# Fitting a minibinder to a response regulator domain

Burying an oily side chain pays only if it fits, and covering a charged one costs water that the partner has to replace. The site on this bacterial response regulatory domain-containing protein poses both problems, since its glutamates lie beside leucines and alanines. Our 94-residue binder approaches it with helices 1 and 3.

Target sequence: MEKPIRILAVDDEESFTFFVKLNLESNTMHDFKILTANRGEEGLKMAKIYKPDLILLDVMMPDMSGAEVAEELLLDDRTKNIPIIFITALVKRDEVKNDSGTVGGREFMAKPVSKEELVKRIETTLHLNQG

Starting binder: GDEEKFNALKKEEREIVKEFKKEVKKPPSKDRAKVLKELVKRVEELIKKFEKLKKKIEKQPDGGDEESKKNLKRIDIRIDFLYLLLYIVKSYLQ

Modelled complex:
Amino acid sequence: MEKPIRILAVDDEESFTFFVKLNLESNTMHDFKILTANRGEEGLKMAKIYKPDLILLDVMMPDMSGAEVAEELLLDDRTKNIPIIFITALVKRDEVKNDSGTVGGREFMAKPVSKEELVKRIETTLHLNQG
Amino acid sequence: GDEEKFNALKKEEREIVKEFKKEVKKPPSKDRAKVLKELVKRVEELIKKFEKLKKKIEKQPDGGDEESKKNLKRIDIRIDFLYLLLYIVKSYLQ
């Protein structure tokens, strides 16, 4: 009945994008379909083609920063309204937790992230009812 | 003009990110810490420059048109990223 929720994970760590795909597509509450890209340029292409409902975006990739990717997404009518959650390996989780994972007014998650935290943050960002 | 200023600030941002990525590959040292402290200052200055540009655009007679609103959103994304970058760089300084 419900449409699948498409999530694009853009992160140069293949183990992380595999973790996201494995853990979200096994979810029984939501029908998640996960697209993965391991480079910023690839992620941009996929976002424009597939128009995901949400993008998980690495802060620092070898080819592009997360800010460069986010700006490019803003400039394209196909992608400008897709919500973005930034992801980083470099920030302590205690420093993040106090304000629902925001720094500088943007949502982010610090790696490592649990399956439960990942689902919860996606639900909040997409305003999904859980009941 | 404003677009040229925006592009110059983006170039500085890119240079800061590249230098940070290079420095964190090195083991901790006094030399690395010195470079990271300089990067903190550069990020802080860059935030101020983007904020100044934002205020300039907000005060223009056509500051409510679609192009200006888009440019303000572009600047907001950069400022948000720079605050995150600042936080990250500082975490390497203890």

All the structures here, and every gain or loss in binding, come from computation rather than measurement. Each round mutates the working design, meaning the best so far, and is compared with it.

## Round 1: K73V and L84W

The K73V/L84W variant's predicted hold on the target is far looser. Originally K73 lies against target L74, and L84 nestles among target V59, F86 and V103. The variant has no reliable docked pose. Tryptophan may overfill that hydrophobic patch, but the mutations cannot be separated.

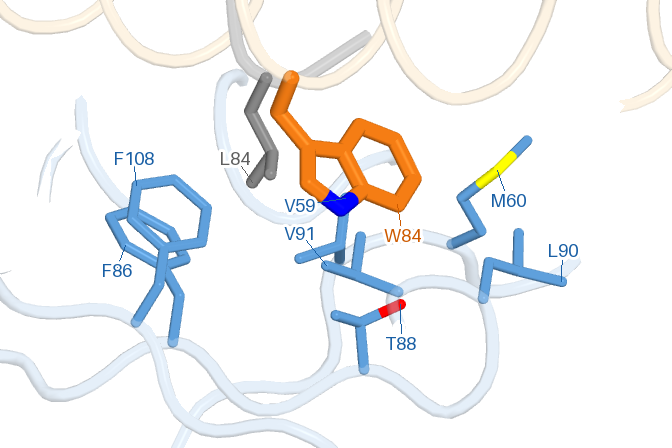
L84W near target V59, F86 and L90, with the old side chain gray, the new one orange and target residues blue. Throughout, dashed lines are the polar contacts of just the one model drawn; the description keeps to bonds found in a majority of the models.

## Round 2: K10R and R74W

With K10R and R74W in place, the binder is predicted to fall far short of the working design. Both original residues form salt bridges to target E71, and now the complex cannot be modelled with confidence. K10R keeps its charge, so I suspect the tryptophan, though it is not tested alone.

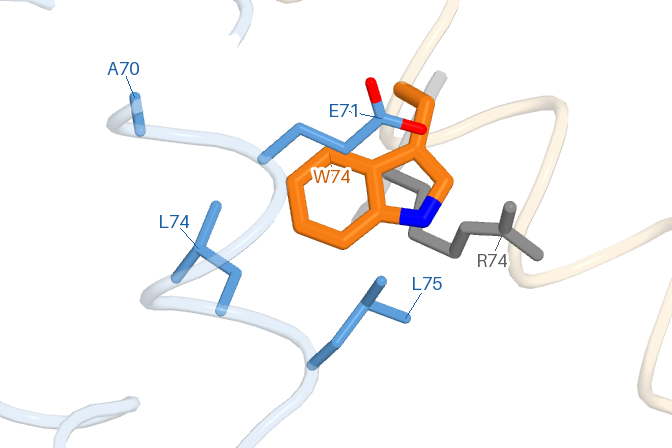
R74W beside target E71, L74 and L75.

## Round 3: R78I and Y92H

Here the modelled binding is about the same, and neither mutation is kept. R78 touches target A67 and pairs with E71; isoleucine merely rests against E71. Histidine at 92 replaces packing on target L90 with a hydrogen bond to its backbone. Losses and gains may cancel.

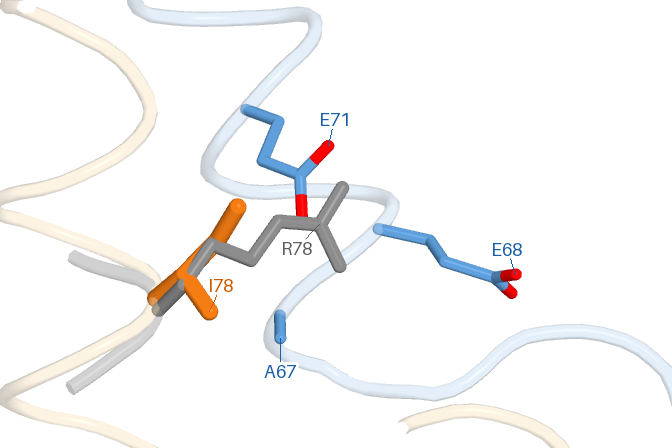
R78I with target A67, E68 and E71.

## Round 4: R78Y

The R78Y form is predicted to perform better, and becomes the working design. Tyrosine gives up the salt bridge but hydrogen-bonds to target E71 and packs against both it and A67. Binder I77 also gains contact with A67. The ring probably covers this helix well while still offering the carboxylate a polar partner.

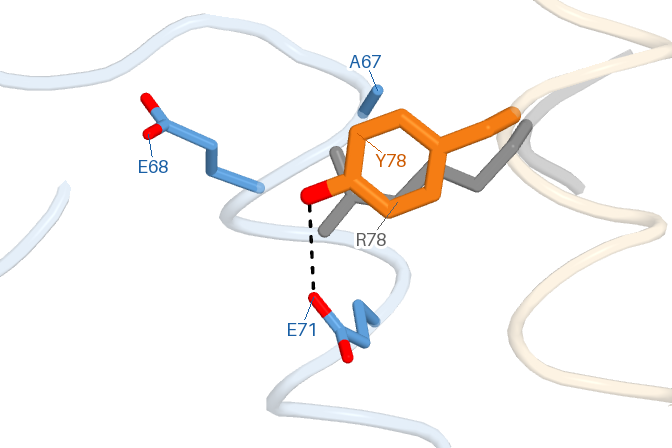
R78Y with target A67, E68 and E71.

## Round 5: I77W

I77W has a much weaker computed hold. The isoleucine sits among target A67, A70, E71 and L74, and with tryptophan no convincing pose emerges. Alanines let a partner helix come close, which plausibly leaves no room for an indole.

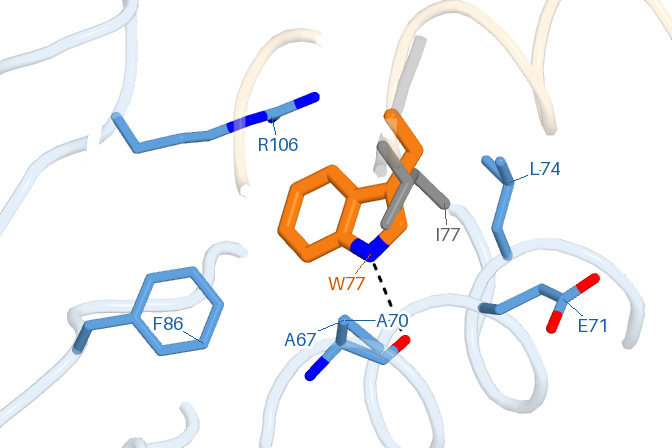
I77W among target A67, A70, E71 and L74.

## Round 6: K70F and Y78R

With K70F and Y78R, the model has the binder underperforming the working design. Phenylalanine touches target L75, as lysine did. Arginine restores the salt bridge to target E71, but binder I77 loses target A67. Undoing round 4 could explain the decline, leaving the phenylalanine's effect unknown.

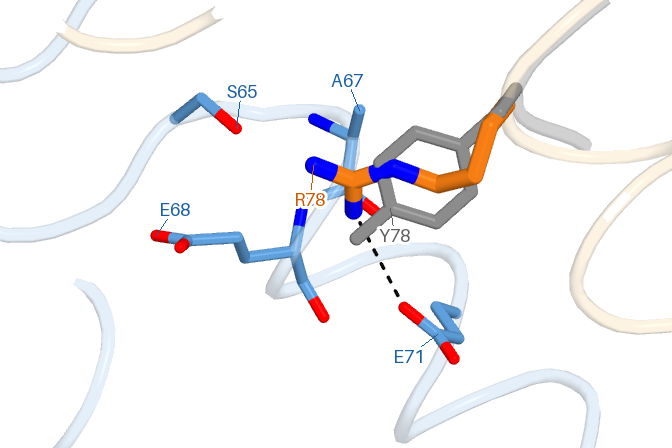
Y78R near target A67, E68 and E71.

## Round 7: F6L

The F6L variant is expected to bind about as well, so F6 stays. Phenylalanine leans on target E71, whereas leucine makes no lasting contact, and binder I77 again loses target A67. Neither contact seems essential by itself.

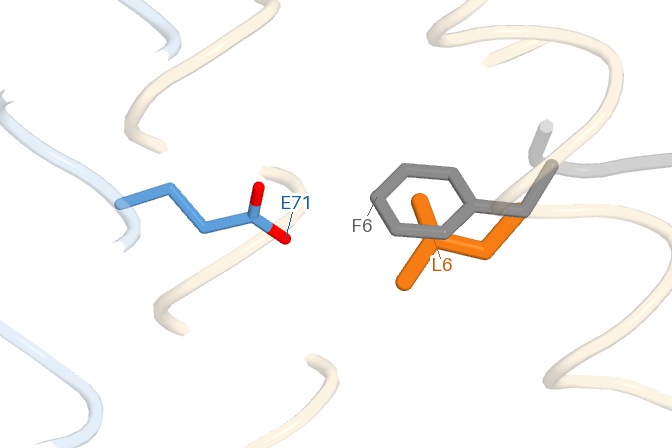
F6L opposite target E71.

## Round 8: R74P

Against the target, R74P performs worse in the prediction. Proline packs on target E71, L74 and L75 but cannot replace arginine's salt bridge to E71, and binder K70 loses target L75. The missing charge is a likely cause, and proline may also strain helix 3.

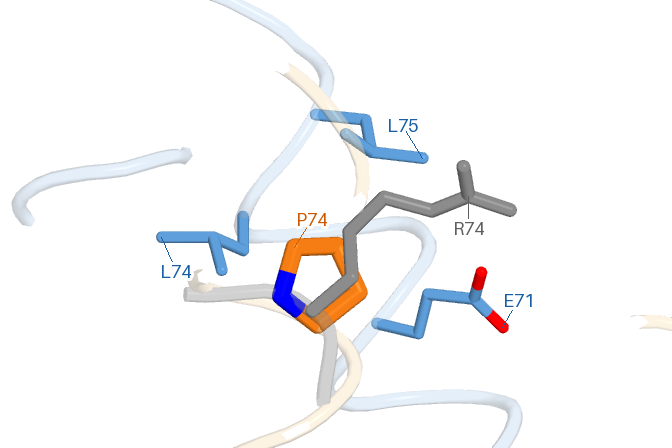
R74P beside target E71, L74 and L75.

## Round 9: Y87I

Y87I gives a firmer predicted hold and is carried forward. Tyrosine reaches target V96, V103 and F108; isoleucine touches only V103. Elsewhere, binder V17 and F81 pick up target S65, and binder R14 packs against target E68. Perhaps the smaller residue lets the helices settle better, since the local contacts do not explain the gain.

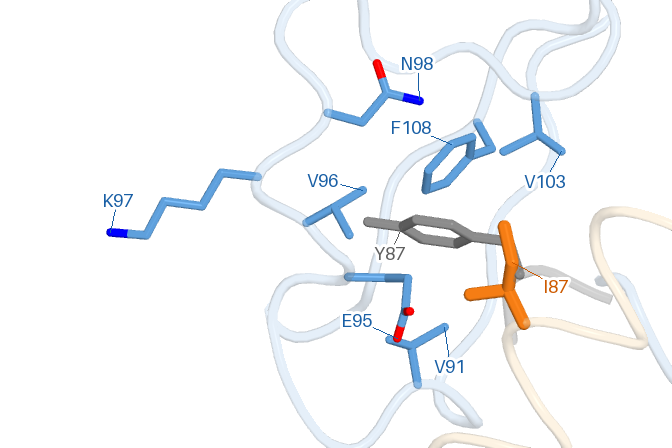
Y87I near target V96, V103 and F108.

## Round 10: R14E

With R14E, the binder is predicted to trail the working design. Arginine forms a salt bridge with target E68, and glutamate puts a negative charge beside that same carboxylate. Trading attraction for repulsion is the natural explanation.

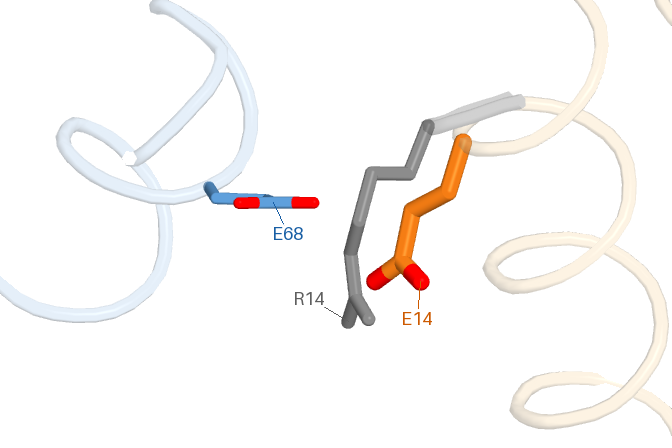
R14E facing target E68.

## Round 11: E13Y and K21R

This pair binds better in the model, and both mutations join the working design. E13 hydrogen-bonds to target S65 but lies close to the like-charged E68; tyrosine removes that conflict and packs on target A67. R21 keeps lysine's packing and backbone hydrogen bond at target M60, though not its salt bridge to D12. Relief of repulsion is plausible, but neither mutation can claim the credit alone.

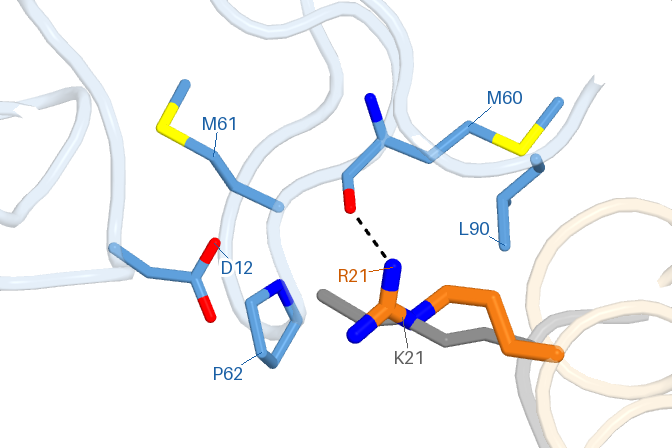
K21R near target D12, M60 and P62.

## Round 12: I77F

The I77F form is computed to perform far worse. Phenylalanine retains contact with target A70, E71, L74 and R106, losing only A67. That seems too little to explain the drop; as with tryptophan, I suspect a poor fit.

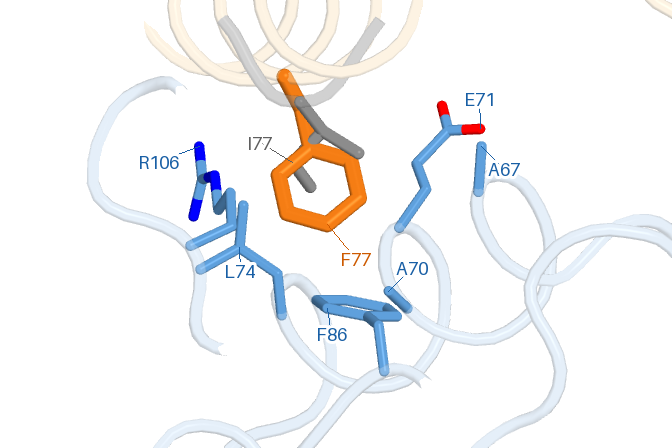
I77F among target A67, A70, L74 and R106.

## Round 13: F81L

The predicted hold with F81L is neither firmer nor looser, and the working design stands. Leucine keeps target A67 and F86 while giving up V59 and G66. A smaller hydrophobic residue apparently suffices here.

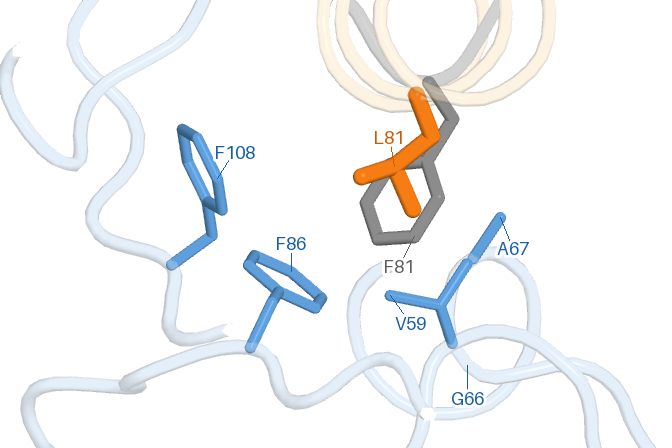
F81L with target V59, G66, A67 and F86.

## Round 14: F6Y

With F6Y in place, modelled binding falls below that of the working design. The ring still packs on target E71, and the hydroxyl adds a hydrogen bond to it. The contacts do not explain the loss, though that bond may not repay the cost of shedding water.

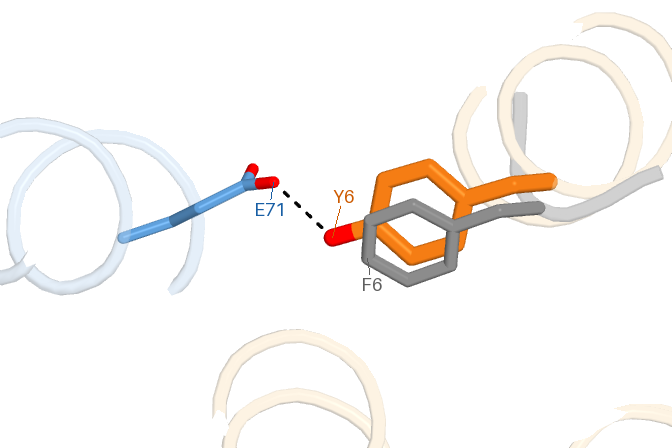
F6Y opposite target E71.

## Round 15: K70L and F81L

Together, K70L and F81L are predicted to bind better, and both are kept. K70 touches target L75, while leucine covers both L74 and L75. L81 behaves as in round 13, and binder R21 now pairs with target D12. Because F81L alone was neutral on the same background, the gain points to K70L, possibly helped by its partner. Leucine against exposed leucines is a sensible match.

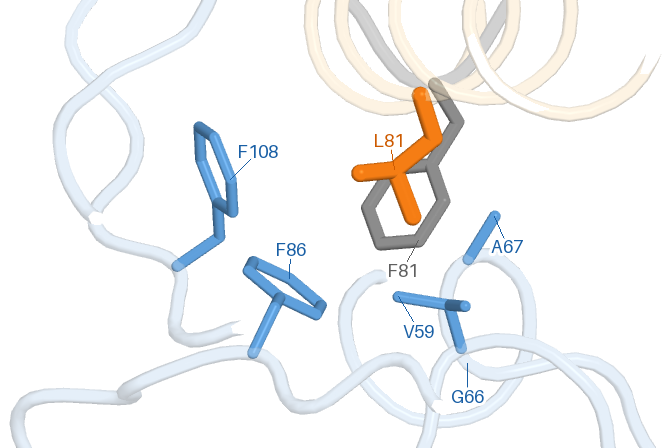
F81L, made alongside K70L, with target V59, A67 and F86.

## Round 16: K69L and S91V

The K69L/S91V form is predicted to be on a par with the working design and is not adopted. Binder position 69 has no persistent target contact either way. S91 hydrogen-bonds to the backbone of target K92, while valine only grazes that region, so the bond appears dispensable.

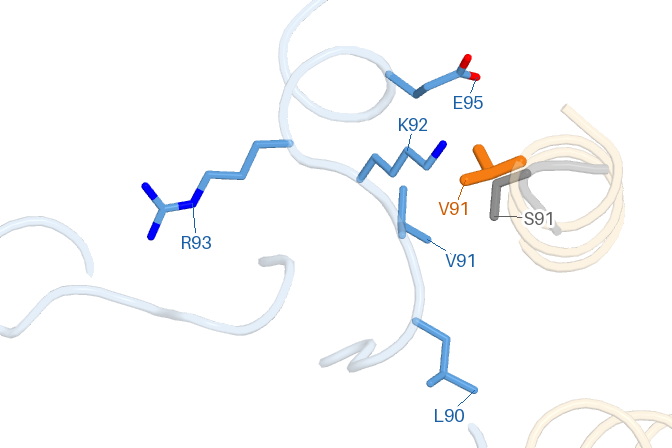
Binder S91V near target V91, K92 and E95.

## Round 17: R74L

R74L loosens the computed hold greatly. Leucine packs on target E71, L74 and L75, but the salt bridge goes, and binder F6 and I77 also lose E71. With proline and tryptophan, this suggests that hydrophobic contact cannot substitute for arginine's charge.

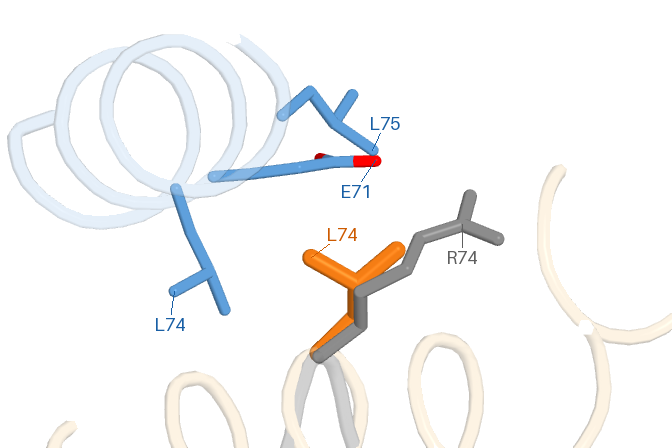
R74L beside target E71, L74 and L75.

## Round 18: I77M

With I77M, the binder is expected to fall well short of the working design. Methionine keeps target A70, E71 and R106 but loses A67 and L74. Even a flexible replacement fares badly, so isoleucine's compact, branched shape probably matters.

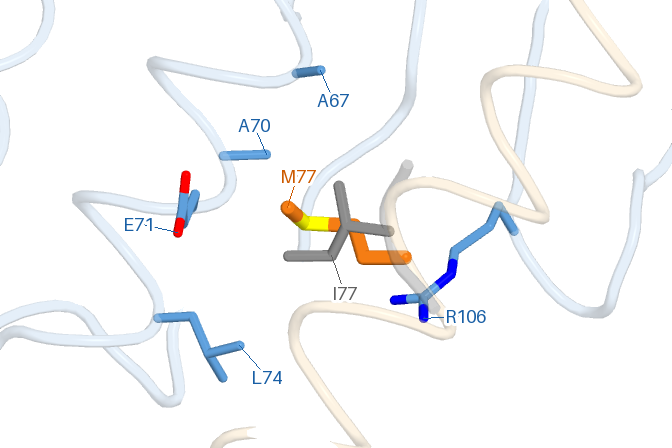
I77M among target A67, A70, L74 and R106.

## The final design

The best design comes from round 15 and carries E13Y, K21R, K70L, R78Y, F81L and Y87I. It is predicted to bind far better than the start, with a confidently modelled interface.

Final binder: GDEEKFNALKKEYREIVKEFRKEVKKPPSKDRAKVLKELVKRVEELIKKFEKLKKKIEKQPDGGDEESKLNLKRIDIYIDLLYLLLIIVKSYLQ

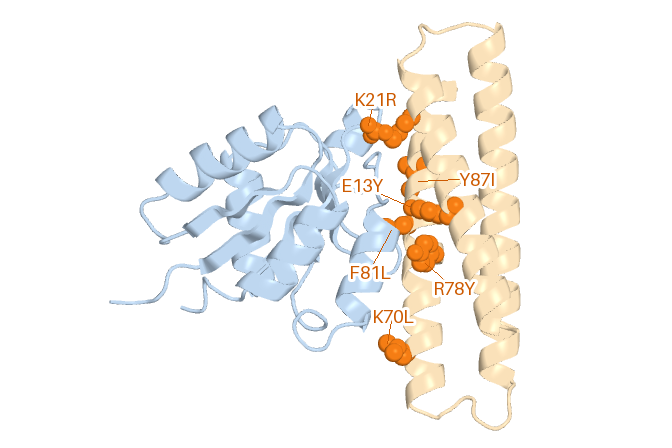
The final complex, target pale blue and binder pale orange, with side chains that differ from the start as orange spheres.

## What this target wants

The predictions favor a close hydrophobic fit bordered by complementary charge. At the centre, binder position 77 wants isoleucine, and 78 does well with tyrosine, which both covers and hydrogen-bonds to target E71. Leucine at binder 70 suits target L74 and L75. Binder 81 accepts leucine or phenylalanine, and 87 prefers isoleucine to tyrosine. Binder L84 and I88 continue the hydrophobic face toward target V103 and L90, though neither is tested alone.

Around that core, the models favor keeping binder R74 against target E71 and R14 against target E68. Binder K10, R21 and D80 also pair with target E71, D12 and R106, respectively, with less evidence for their importance.

They disfavor acids near target E68, aromatics or methionine at binder 77, uncharged replacements at 74 and tyrosine at 6. An extra contact is no guarantee of better predicted binding: shape and charge have to suit the spot.